Sequence changes in a nanobody against a DUF402 domain-containing protein

The surface covered by this nanobody was built largely from β-strands, with aromatic side chains lying among acidic ones and loops running alongside. It belonged to a DUF402 domain-containing protein from Actinomycetes, and the sequence used may be one domain of that protein. All structures and binding effects described here came from computer prediction, and none was measured at the bench.

Target sequence: MGWTSGDTVLYRYGHLGEPRFVNTCRVLADDADGLALWIAPGSPQIESVLPDGRHLRSLPLAQRFEAQRVRRPTRWRGPGIVRLVPPDAEWSIWWFYAAEGGFEGWYGNLESPQVRWEADGLRGVDSADRALDVWILPDGTSSWKDEDEFAILTGRPGWWTAEQVPAIRAAGEHLRRLAAAGAAPFDGRFTDFRPDPSWPAPVLPEGWDRPHLATP

Starting nanobody: EVQLVESGGGLVRAGGSLRLSCAASLREKIDPGLRLGWFRQDPGKEREFVAAIGYVTGSPSYPDSVKGRFTISKDNARNAVYLQMNNLKPEDTAVYYCAVWSIGIKEGPDLYYWGQGTQVTVSS

Here is the predicted structure of the unmutated complex.
């Protein structure tokens, strides 16, 4: 694709052809190491909630995957995140920062192979979230996240299959080995990153809801 | 569920010290995004961030207004979070609230639990 620093990109996680979570991102770099994106606090977001507006985590785990959802515009209320999308990977790597800007660790998000697209002046990256994640502390120690969700969703229609589980686990183990060794991408590339305060606020474009292109 | 019980507030002269405590009852997973901390509020004003500590990382953070004077710490054995407040000034007078929240790394913050608050009064 060869996108340029400063370009706006929609990062979309989806299910059964529908984008369910959308972040509006700024391109930091697009090179041989992958696509690096900035997700600013307060940036436009699409989230999925219960029809009454409550967040899905207000339900016990067993009920969440069966609940009807509605999508709504909101603002990203989490930390600033640099998200790296390496080429040909089934993960993305997130640097996250304290409110004052200090680096606090990485998140290894296991996700389907990303699909880049351009249409009608929009740029997007589509993926299907695989629920299983790796938290990585600055010293390289790590732990699994959401193993219970990973177990309950495996094999459900529109989610990954039982046959995919060994490969998904292996991807997470690979990230944990890299982190423990201090190897790229856990080598400090964005540890001192700070956003430029002159960057304009991103805008959620019309057409964010185009059919989702990624499969689990 | 999350339960937060504060103690240690009171009246102190300017230049003095207090130590606030928060007994925190958490349903815990390893989650580097979880924060425990303190906010304060004057009547009629917005809540002001005072200190935070990462539940897993132990990393403290402070605004400039208290940096060097206040120290947050945690004691895993007692499931407690402490705020040591030194060199107190009259402007530190406020109700202090213990809080637990998530930095919301993936889907945004959705866990804000507050204690009942404890009064700190600093007399000149």
């Amino acid at each position: 694709m060869g996108w340029t620093s400063g370009d706006t990109v929609l990062y979309r996680y989806g299910h059964l052809g529908e984008p369910r979570f959308v972040n509006t991102c700024r391109v930091l770099a697009d090179d041989a190491d992958g696509l690096a994106l900035w997700i600013a606090p307060g940036s436009p977001q699409i989230e999925s909630v219960l029809p009454d507006g409550r967040h899905l985590r207000s339900l016990p785990l067993a009920q969440r995957f069966e609940a009807q959802r509605v999508r709504r515009p909101t603002r990203w209320r989490g930390p600033g995140i640099v998200r790296l999308v390496p080429p040909d990977a089934e993960w993305s790597i997130w640097w996250f920062y304290a409110a004052e800007g200090g680096f606090e660790g990485w998140y290894g998000n296991l996700e389907s192979p990303q699909v880049r697209w351009e249409a009608d002046g929009l740029r997007g990256v589509d993926s299907a979230d695989r629920a299983l994640d790796v938290w990585i502390l600055p010293d390289g120690t790590s732990s699994w996240k959401d193993e219970d969700e990973f177990a309950i969703l495996t094999g459900r229609p529109g989610w990954w299959t039982a046959e995919q589980v060994p490969a998904i686990r292996a991807a997470g183990e690979h990230l944990r080995r890299l982190a423990a060794a201090g190897a790229a991408p856990f080598d400090g590339r964005f540890t001192d990153f700070r956003p430029d305060p002159s960057w304009p606020a991103p805008v959620l474009p019309e057409g964010w809801d185009r059919p989702h292109l990624a499969t689990p | 569920e999350v339960q937060l019980v504060e103690s240690g507030g009171g009246l102190v002269r300017a230049g003095g010290s207090l130590r606030l405590s928060c007994a925190a009852s958490l349903r815990e997973k390893i989650d580097p995004g979880l924060r425990l901390g303190w906010f304060r509020q004057d009547p009629g004003k917005e809540r002001e961030f005072v200190a935070a500590i990462g539940y897993v990382t132990g990393s403290p953070s402070y605004p400039d207004s208290v940096k060097g004077r206040f120290t947050i710490s945690k004691d895993n054995a007692r499931n407690a979070v402490y705020l040591q407040m030194n060199n107190l000034k009259p402007e530190d007078t406020a109700v202090y609230y213990c809080a637990v929240w998530s930095i919301g790394i993936k889907e945004g913050p959705d866990l804000y639990y507050w204690g009942q608050g404890t009064q700190v009064t600093v007399s000149s």

Residues are numbered sequentially along each chain, without an antibody numbering scheme. The nanobody, or binder, met the target through its three variable loops, CDR1, CDR2 and CDR3. Each variant was made from the current lead and compared with it, beginning with the starting nanobody.

1. Changing isoleucine 30 to valine in CDR1 left the modelled interaction about the same. Ile30 had only grazed target Trp135 and Ser143, and the shorter valine made no consistent contact. Such a marginal touch probably contributed little, and the lead kept its isoleucine.

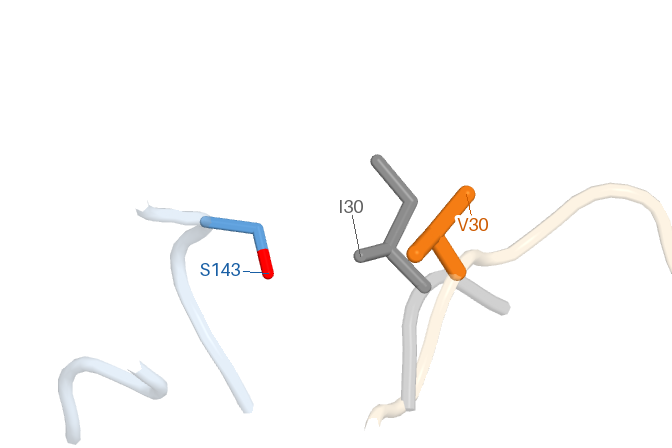
Isoleucine 30 to valine near target Ser143, with the old side chain in gray, the new one in orange and target residues in blue. Dashes in these pictures mark polar contacts in a single prediction; a bond that most other predictions lack is treated as absent in the text.

2. With lysine 106 changed to asparagine in CDR3, the modelled interaction got weaker. Lys106 had packed against target Trp94 and Asp129, hydrogen-bonded to Asn109 and formed salt bridges with Asp129 and Asp133. The variant could not be placed with confidence, so its contacts were unknown. A short, neutral amide presumably could not replace a long side chain delivering positive charge to the aspartates. The lysine stayed.

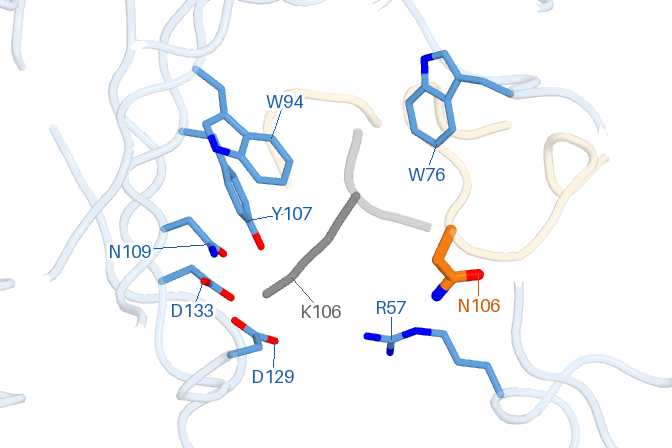
Lysine 106 to asparagine, laid onto the earlier pose, with target residues including Trp94, Asn109, Asp129 and Asp133.

3. Glycine 104 to methionine, also in CDR3, made no appreciable difference to predicted binding. The glycine had brushed target Trp76, whereas methionine packed against Phe96, Tyr107, Trp135 and Lys145. However, the pose shifted: binder Ile105 lost target Tyr107 and Trp135, and binder Pro32 lost target Leu137. The methionine seemed mostly to take over surface that its neighbour had already covered, and it was not kept.

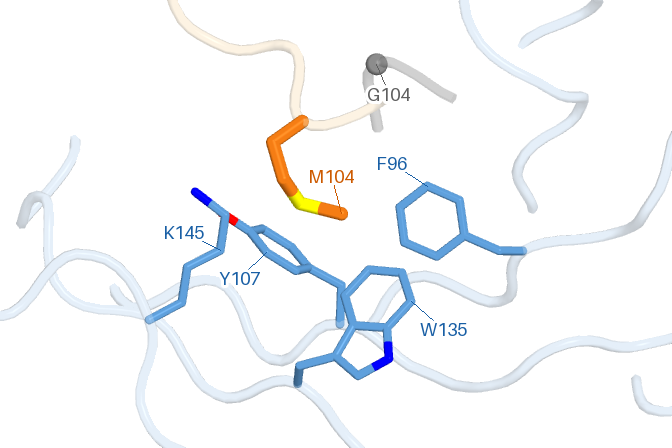
Glycine 104 to methionine with target Phe96, Tyr107, Trp135 and Lys145.

4. Changing aspartate 31 to asparagine in CDR1 made the nanobody far more likely to bind, by the model. Both side chains packed against target Trp135, but the pose moved. Binder Pro32 gained target Gly105 and Ile136, binder Val56 exchanged target Leu137 for Glu104, and binder Pro109 stopped packing on target Arg77. Asparagine is nearly the same size as aspartate but uncharged, so it may have been easier to settle against an aromatic ring on a surface with acidic groups of its own. This variant became the current lead.

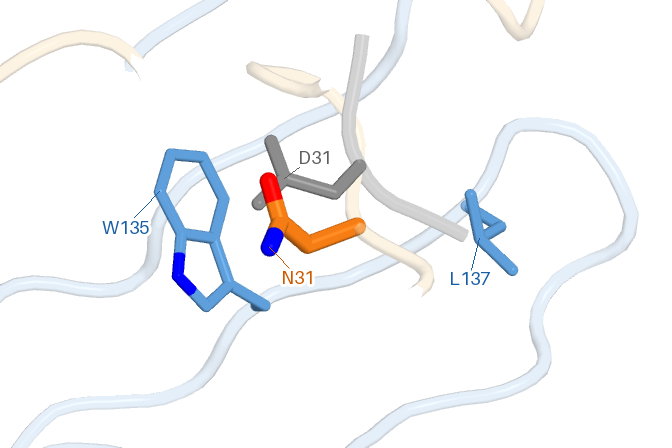
Aspartate 31 to asparagine with target Trp135 and Leu137, the old binder laid onto the new pose.

5. The modelled interaction got much weaker when proline 32 was changed to isoleucine. This CDR1 proline had rested against target Gly105, Trp135, Ile136 and Leu137, while the variant had no reliable pose. Isoleucine is also nonpolar, but it is branched and lacks the ring that restrains the backbone, so the loop may have lost its fit. The change was dropped.

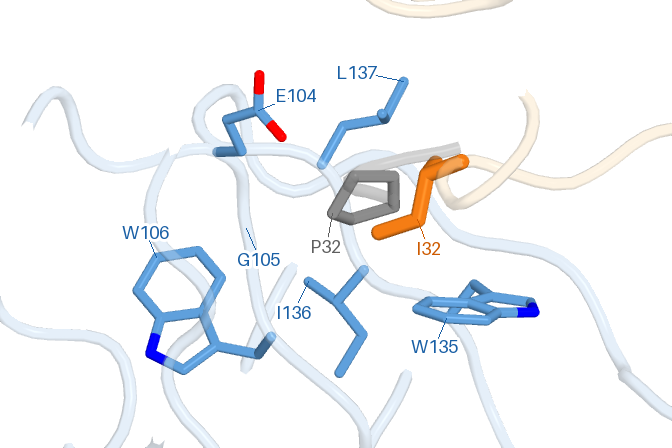
Proline 32 to isoleucine with target residues including Gly105, Trp135, Ile136 and Leu137.

6. Glycine 108 to asparagine in CDR3 left the nanobody about as likely to bind, by the model. The backbone hydrogen bond to target Arg77 survived, and the new side chain both packed against and hydrogen-bonded to target Arg57. Binder Lys29 also reached target Ser143. These additions brought no clear benefit, perhaps because polar groups give up bonds to water in order to pair. The lead was unchanged.

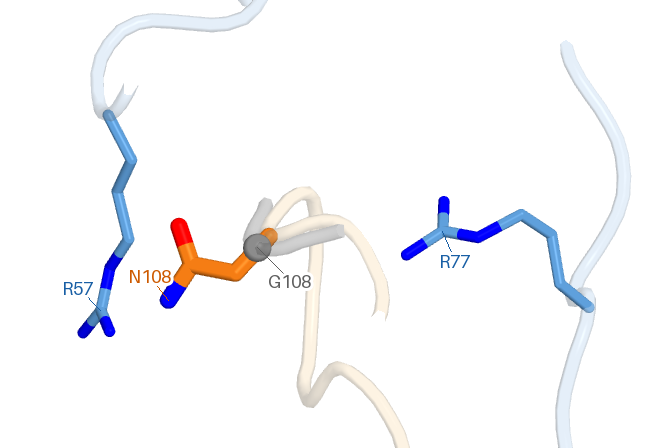
Glycine 108 to asparagine with target Arg57 and Arg77.

7. Predicted binding held roughly steady after arginine 35 was changed to glycine in CDR1. The arginine's salt bridge with target Glu104 disappeared, and glycine made no lasting contact. Binder Pro32 traded target Ile136 and Leu137 for Phe96 and Glu104, binder Ile30 lost target Leu137, and binder Tyr55 gained a backbone hydrogen bond to target Glu104. The salt bridge therefore looked dispensable, or was offset by this rearrangement. Arg35 remained in the lead.

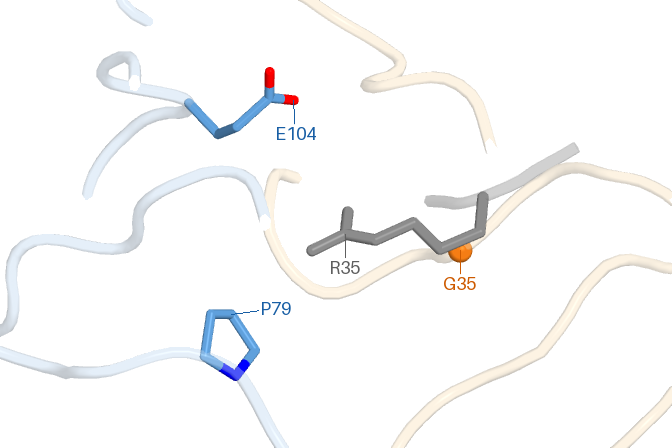
Arginine 35 to glycine with target Pro79 and Glu104.

8. Changing threonine 57 to valine in CDR2 weakened the modelled interaction. Both residues packed against target Ala98, Gly102 and Glu104, so the contacts did not explain the loss. Valine has a methyl group where threonine has a hydroxyl, which suggested that a polar group was better suited beside the glutamate and the loop backbone. Threonine was retained.

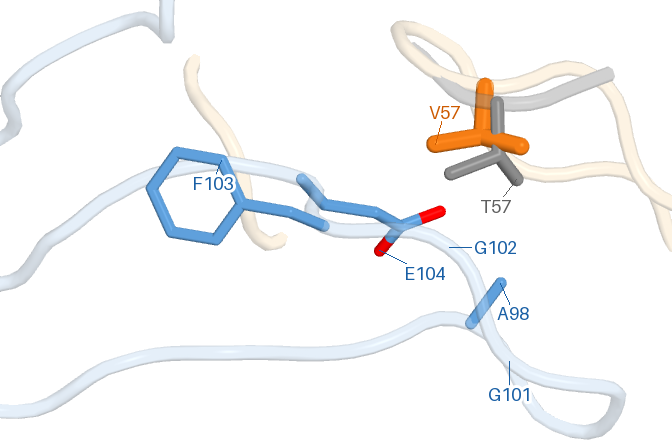
Threonine 57 to valine with target residues including Ala98, Gly102 and Glu104.

9. Proline 32 to phenylalanine produced a variant far less likely to bind, by the model. The aromatic ring kept target Trp135 and Leu137 but met Ser142 and Ser143 in place of Gly105 and Ile136. Binder Ile30 lost target Leu137, and binder Val56 lost target Glu104 and Pro138. The larger residue apparently could not sit where proline had, and the disturbance spread to CDR2. It was not adopted.

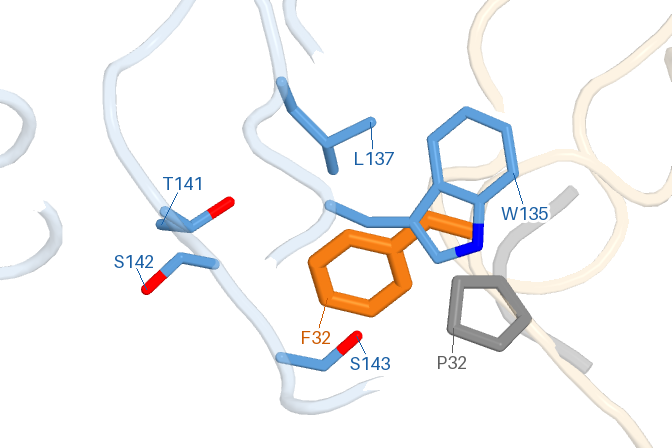
Proline 32 to phenylalanine with target residues including Trp135, Leu137, Ser142 and Ser143, the old binder laid onto the new pose.

10. Changing proline 32 to tryptophan also made the modelled interaction much weaker. Tryptophan packed on target Trp135 and Leu137 and hydrogen-bonded to the backbone of Ile136, but no longer touched Gly105. Binder Asp110 gained a salt bridge with target Arg57, while binder Ile30 and Val56 suffered the same losses as with phenylalanine. The new polar bonds evidently did not make up for losing the compact, rigid proline, which stayed.

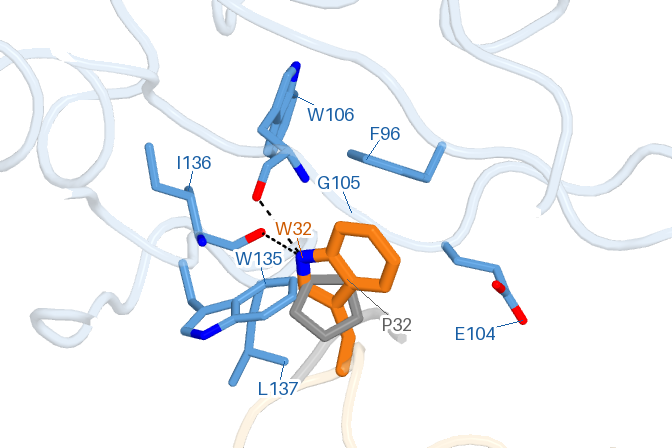
Proline 32 to tryptophan with target residues including Gly105, Trp135, Ile136 and Leu137.

11. With serine 59 changed to threonine in CDR2, the modelled interaction was essentially unchanged. Serine had lain just within reach of target Ala98 and Glu100, and threonine packed against both. An extra methyl group at this apparently peripheral spot seemed to matter little, and it was not carried forward.

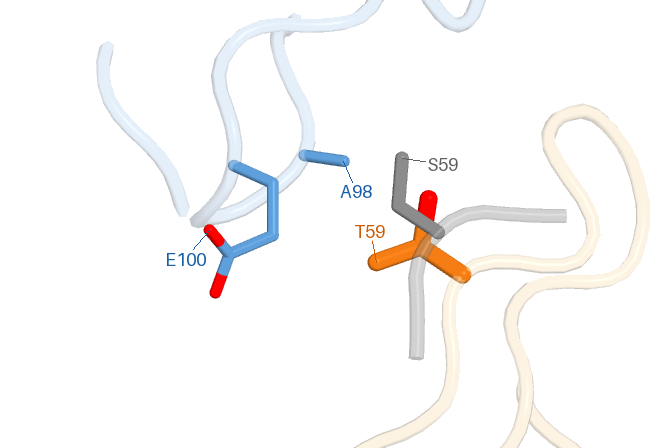
Serine 59 to threonine with target Ala98 and Glu100.

12. Valine 56 to leucine in CDR2 left the nanobody much less likely to bind, by the model. Valine had packed against target Glu104 and Pro138, yet the longer leucine held no stable contact. Binder Pro32 also lost target Ile136, although binder Asp110 gained a salt bridge with target Arg57. Both side chains are hydrophobic, so length and branching were the likely difficulty. The lead kept Val56.

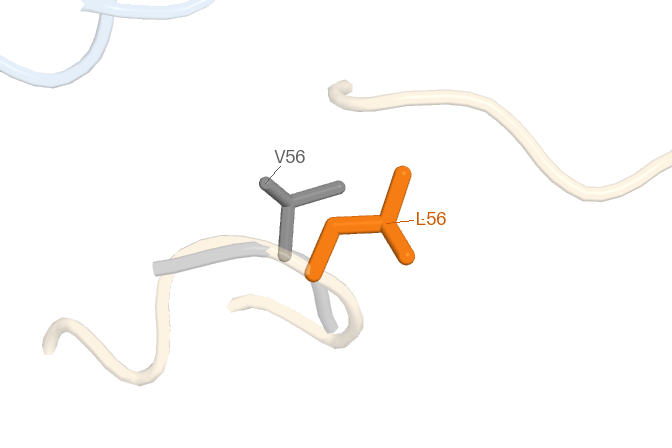
Valine 56 to leucine, the old binder laid onto the new pose, with no target residue close enough to be drawn.

13. When glycine 33 was changed to asparagine in CDR1, the modelled interaction got much stronger. Glycine had scarcely reached target Trp135, whereas asparagine packed against both Trp135 and Phe96. Binder Pro32 gained target Phe96 and Glu104 while losing Ile136. Binder Arg35 exchanged its salt bridge with target Glu104 for a hydrogen bond to the backbone of Tyr97, and binder Ile103 left target Pro79. The amide probably filled unused space beside the aromatic rings, and replacing glycine may also have steadied the loop. This became the current lead, carrying both Asn31 and Asn33.

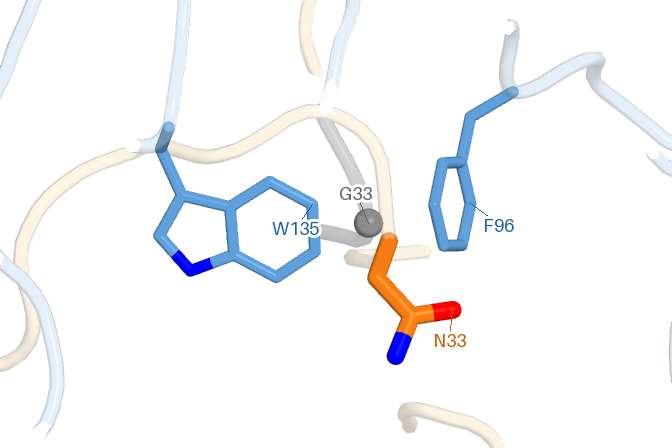
Glycine 33 to asparagine with target Phe96 and Trp135.

14. Proline 32 to isoleucine, now made in this lead, again weakened the modelled interaction greatly. Isoleucine kept the proline's contacts with target Phe96, Glu104, Gly105 and Trp135 and swapped Leu137 for Trp106, while binder Ile30 gained target Ser142 and Ser143. But binder Asn33 lost target Phe96, binder Arg35 lost its bond to the backbone of target Tyr97, and binder Tyr55 lost its backbone bond to target Glu104. This suggested that proline helped to position the residues around it, and it was kept.

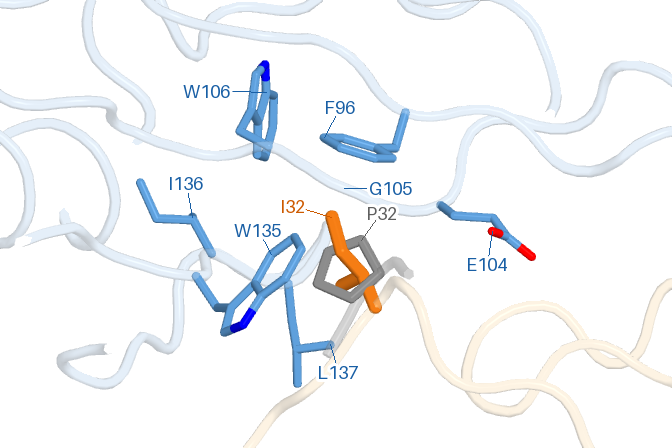
Proline 32 to isoleucine with target residues including Phe96, Glu104, Gly105, Trp106 and Trp135.

15. Changing proline 109 to leucine in CDR3 made binding less likely, by the model. Either residue packed against target His55 and Arg57, and the losses lay elsewhere. Binder Asp110 no longer packed on target Arg77, and binder Tyr55 and Thr57 lost their hydrogen bonds to target Glu104 and the Phe103 backbone, respectively. A more flexible CDR3 may have changed how the whole nanobody sat. The change was discarded.

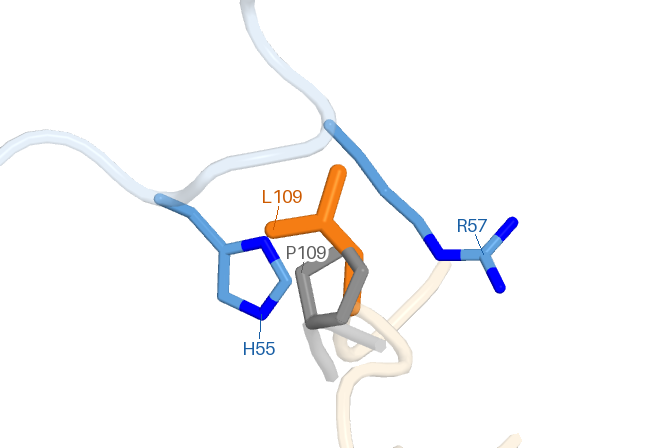
Proline 109 to leucine with target His55 and Arg57.

16. Glycine 54 to alanine in CDR2 neither strengthened nor weakened the modelled interaction appreciably. Glycine had lightly touched target Ala98 and Glu104, and alanine packed against Glu104. Binder Thr57 lost its bond to the backbone of target Phe103, and binder Asp110 its packing on target Arg77. The gain and losses may have cancelled, and the lead stood.

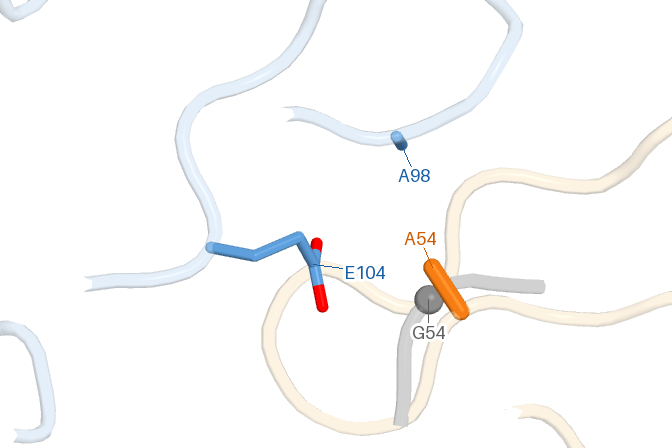
Glycine 54 to alanine with target Ala98 and Glu104.

The best design was variant 13, which combined aspartate 31 to asparagine with glycine 33 to asparagine. Its interface was predicted with confidence, and by the model it was far more likely to bind than the starting nanobody.

Final nanobody: EVQLVESGGGLVRAGGSLRLSCAASLREKINPNLRLGWFRQDPGKEREFVAAIGYVTGSPSYPDSVKGRFTISKDNARNAVYLQMNNLKPEDTAVYYCAVWSIGIKEGPDLYYWGQGTQVTVSS

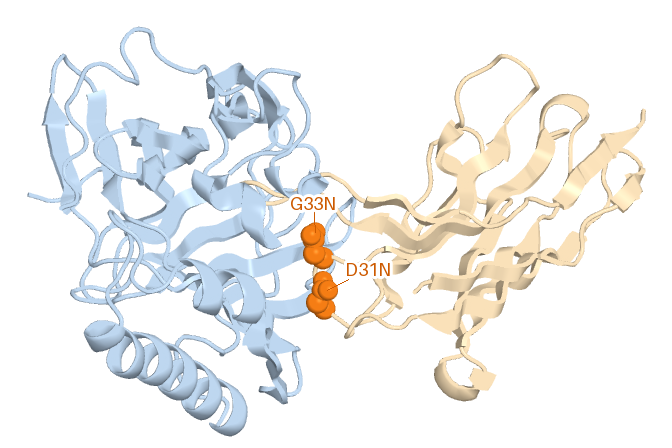
The whole final complex, with the target in pale blue, the binder in pale orange and the side chains that differ from the start as orange spheres.

For this target, the predictions favored a compact, uncharged stretch of CDR1 against Trp135 and Phe96: a neutral amide at binder position 31, proline at 32 and an amide in place of glycine at 33. In CDR2 they favored the short, branched Val56 by target Leu137 and Pro138, and the hydroxyl-bearing Thr57, which in the final design hydrogen-bonded to target Glu104 and the Phe103 backbone. In CDR3 they favored the long, positive Lys106 reaching target Asp129 and Asp133, and the rigid Pro109 by target His55 and Arg57. Binder Ile103 packed on target Trp76, Arg77 and Gly78, and binder Ile105 on target Trp94, Phe96, Tyr107 and Trp135, though neither was varied.

The changes to avoid, by the model, were larger hydrophobic residues at binder positions 32, 56 and 109, a negative charge at 31, and loss of the hydroxyl at 57 or the lysine at 106. Positions 30, 35, 54, 59, 104 and 108 tolerated the changes tried without predicted gain, even where those changes added contacts.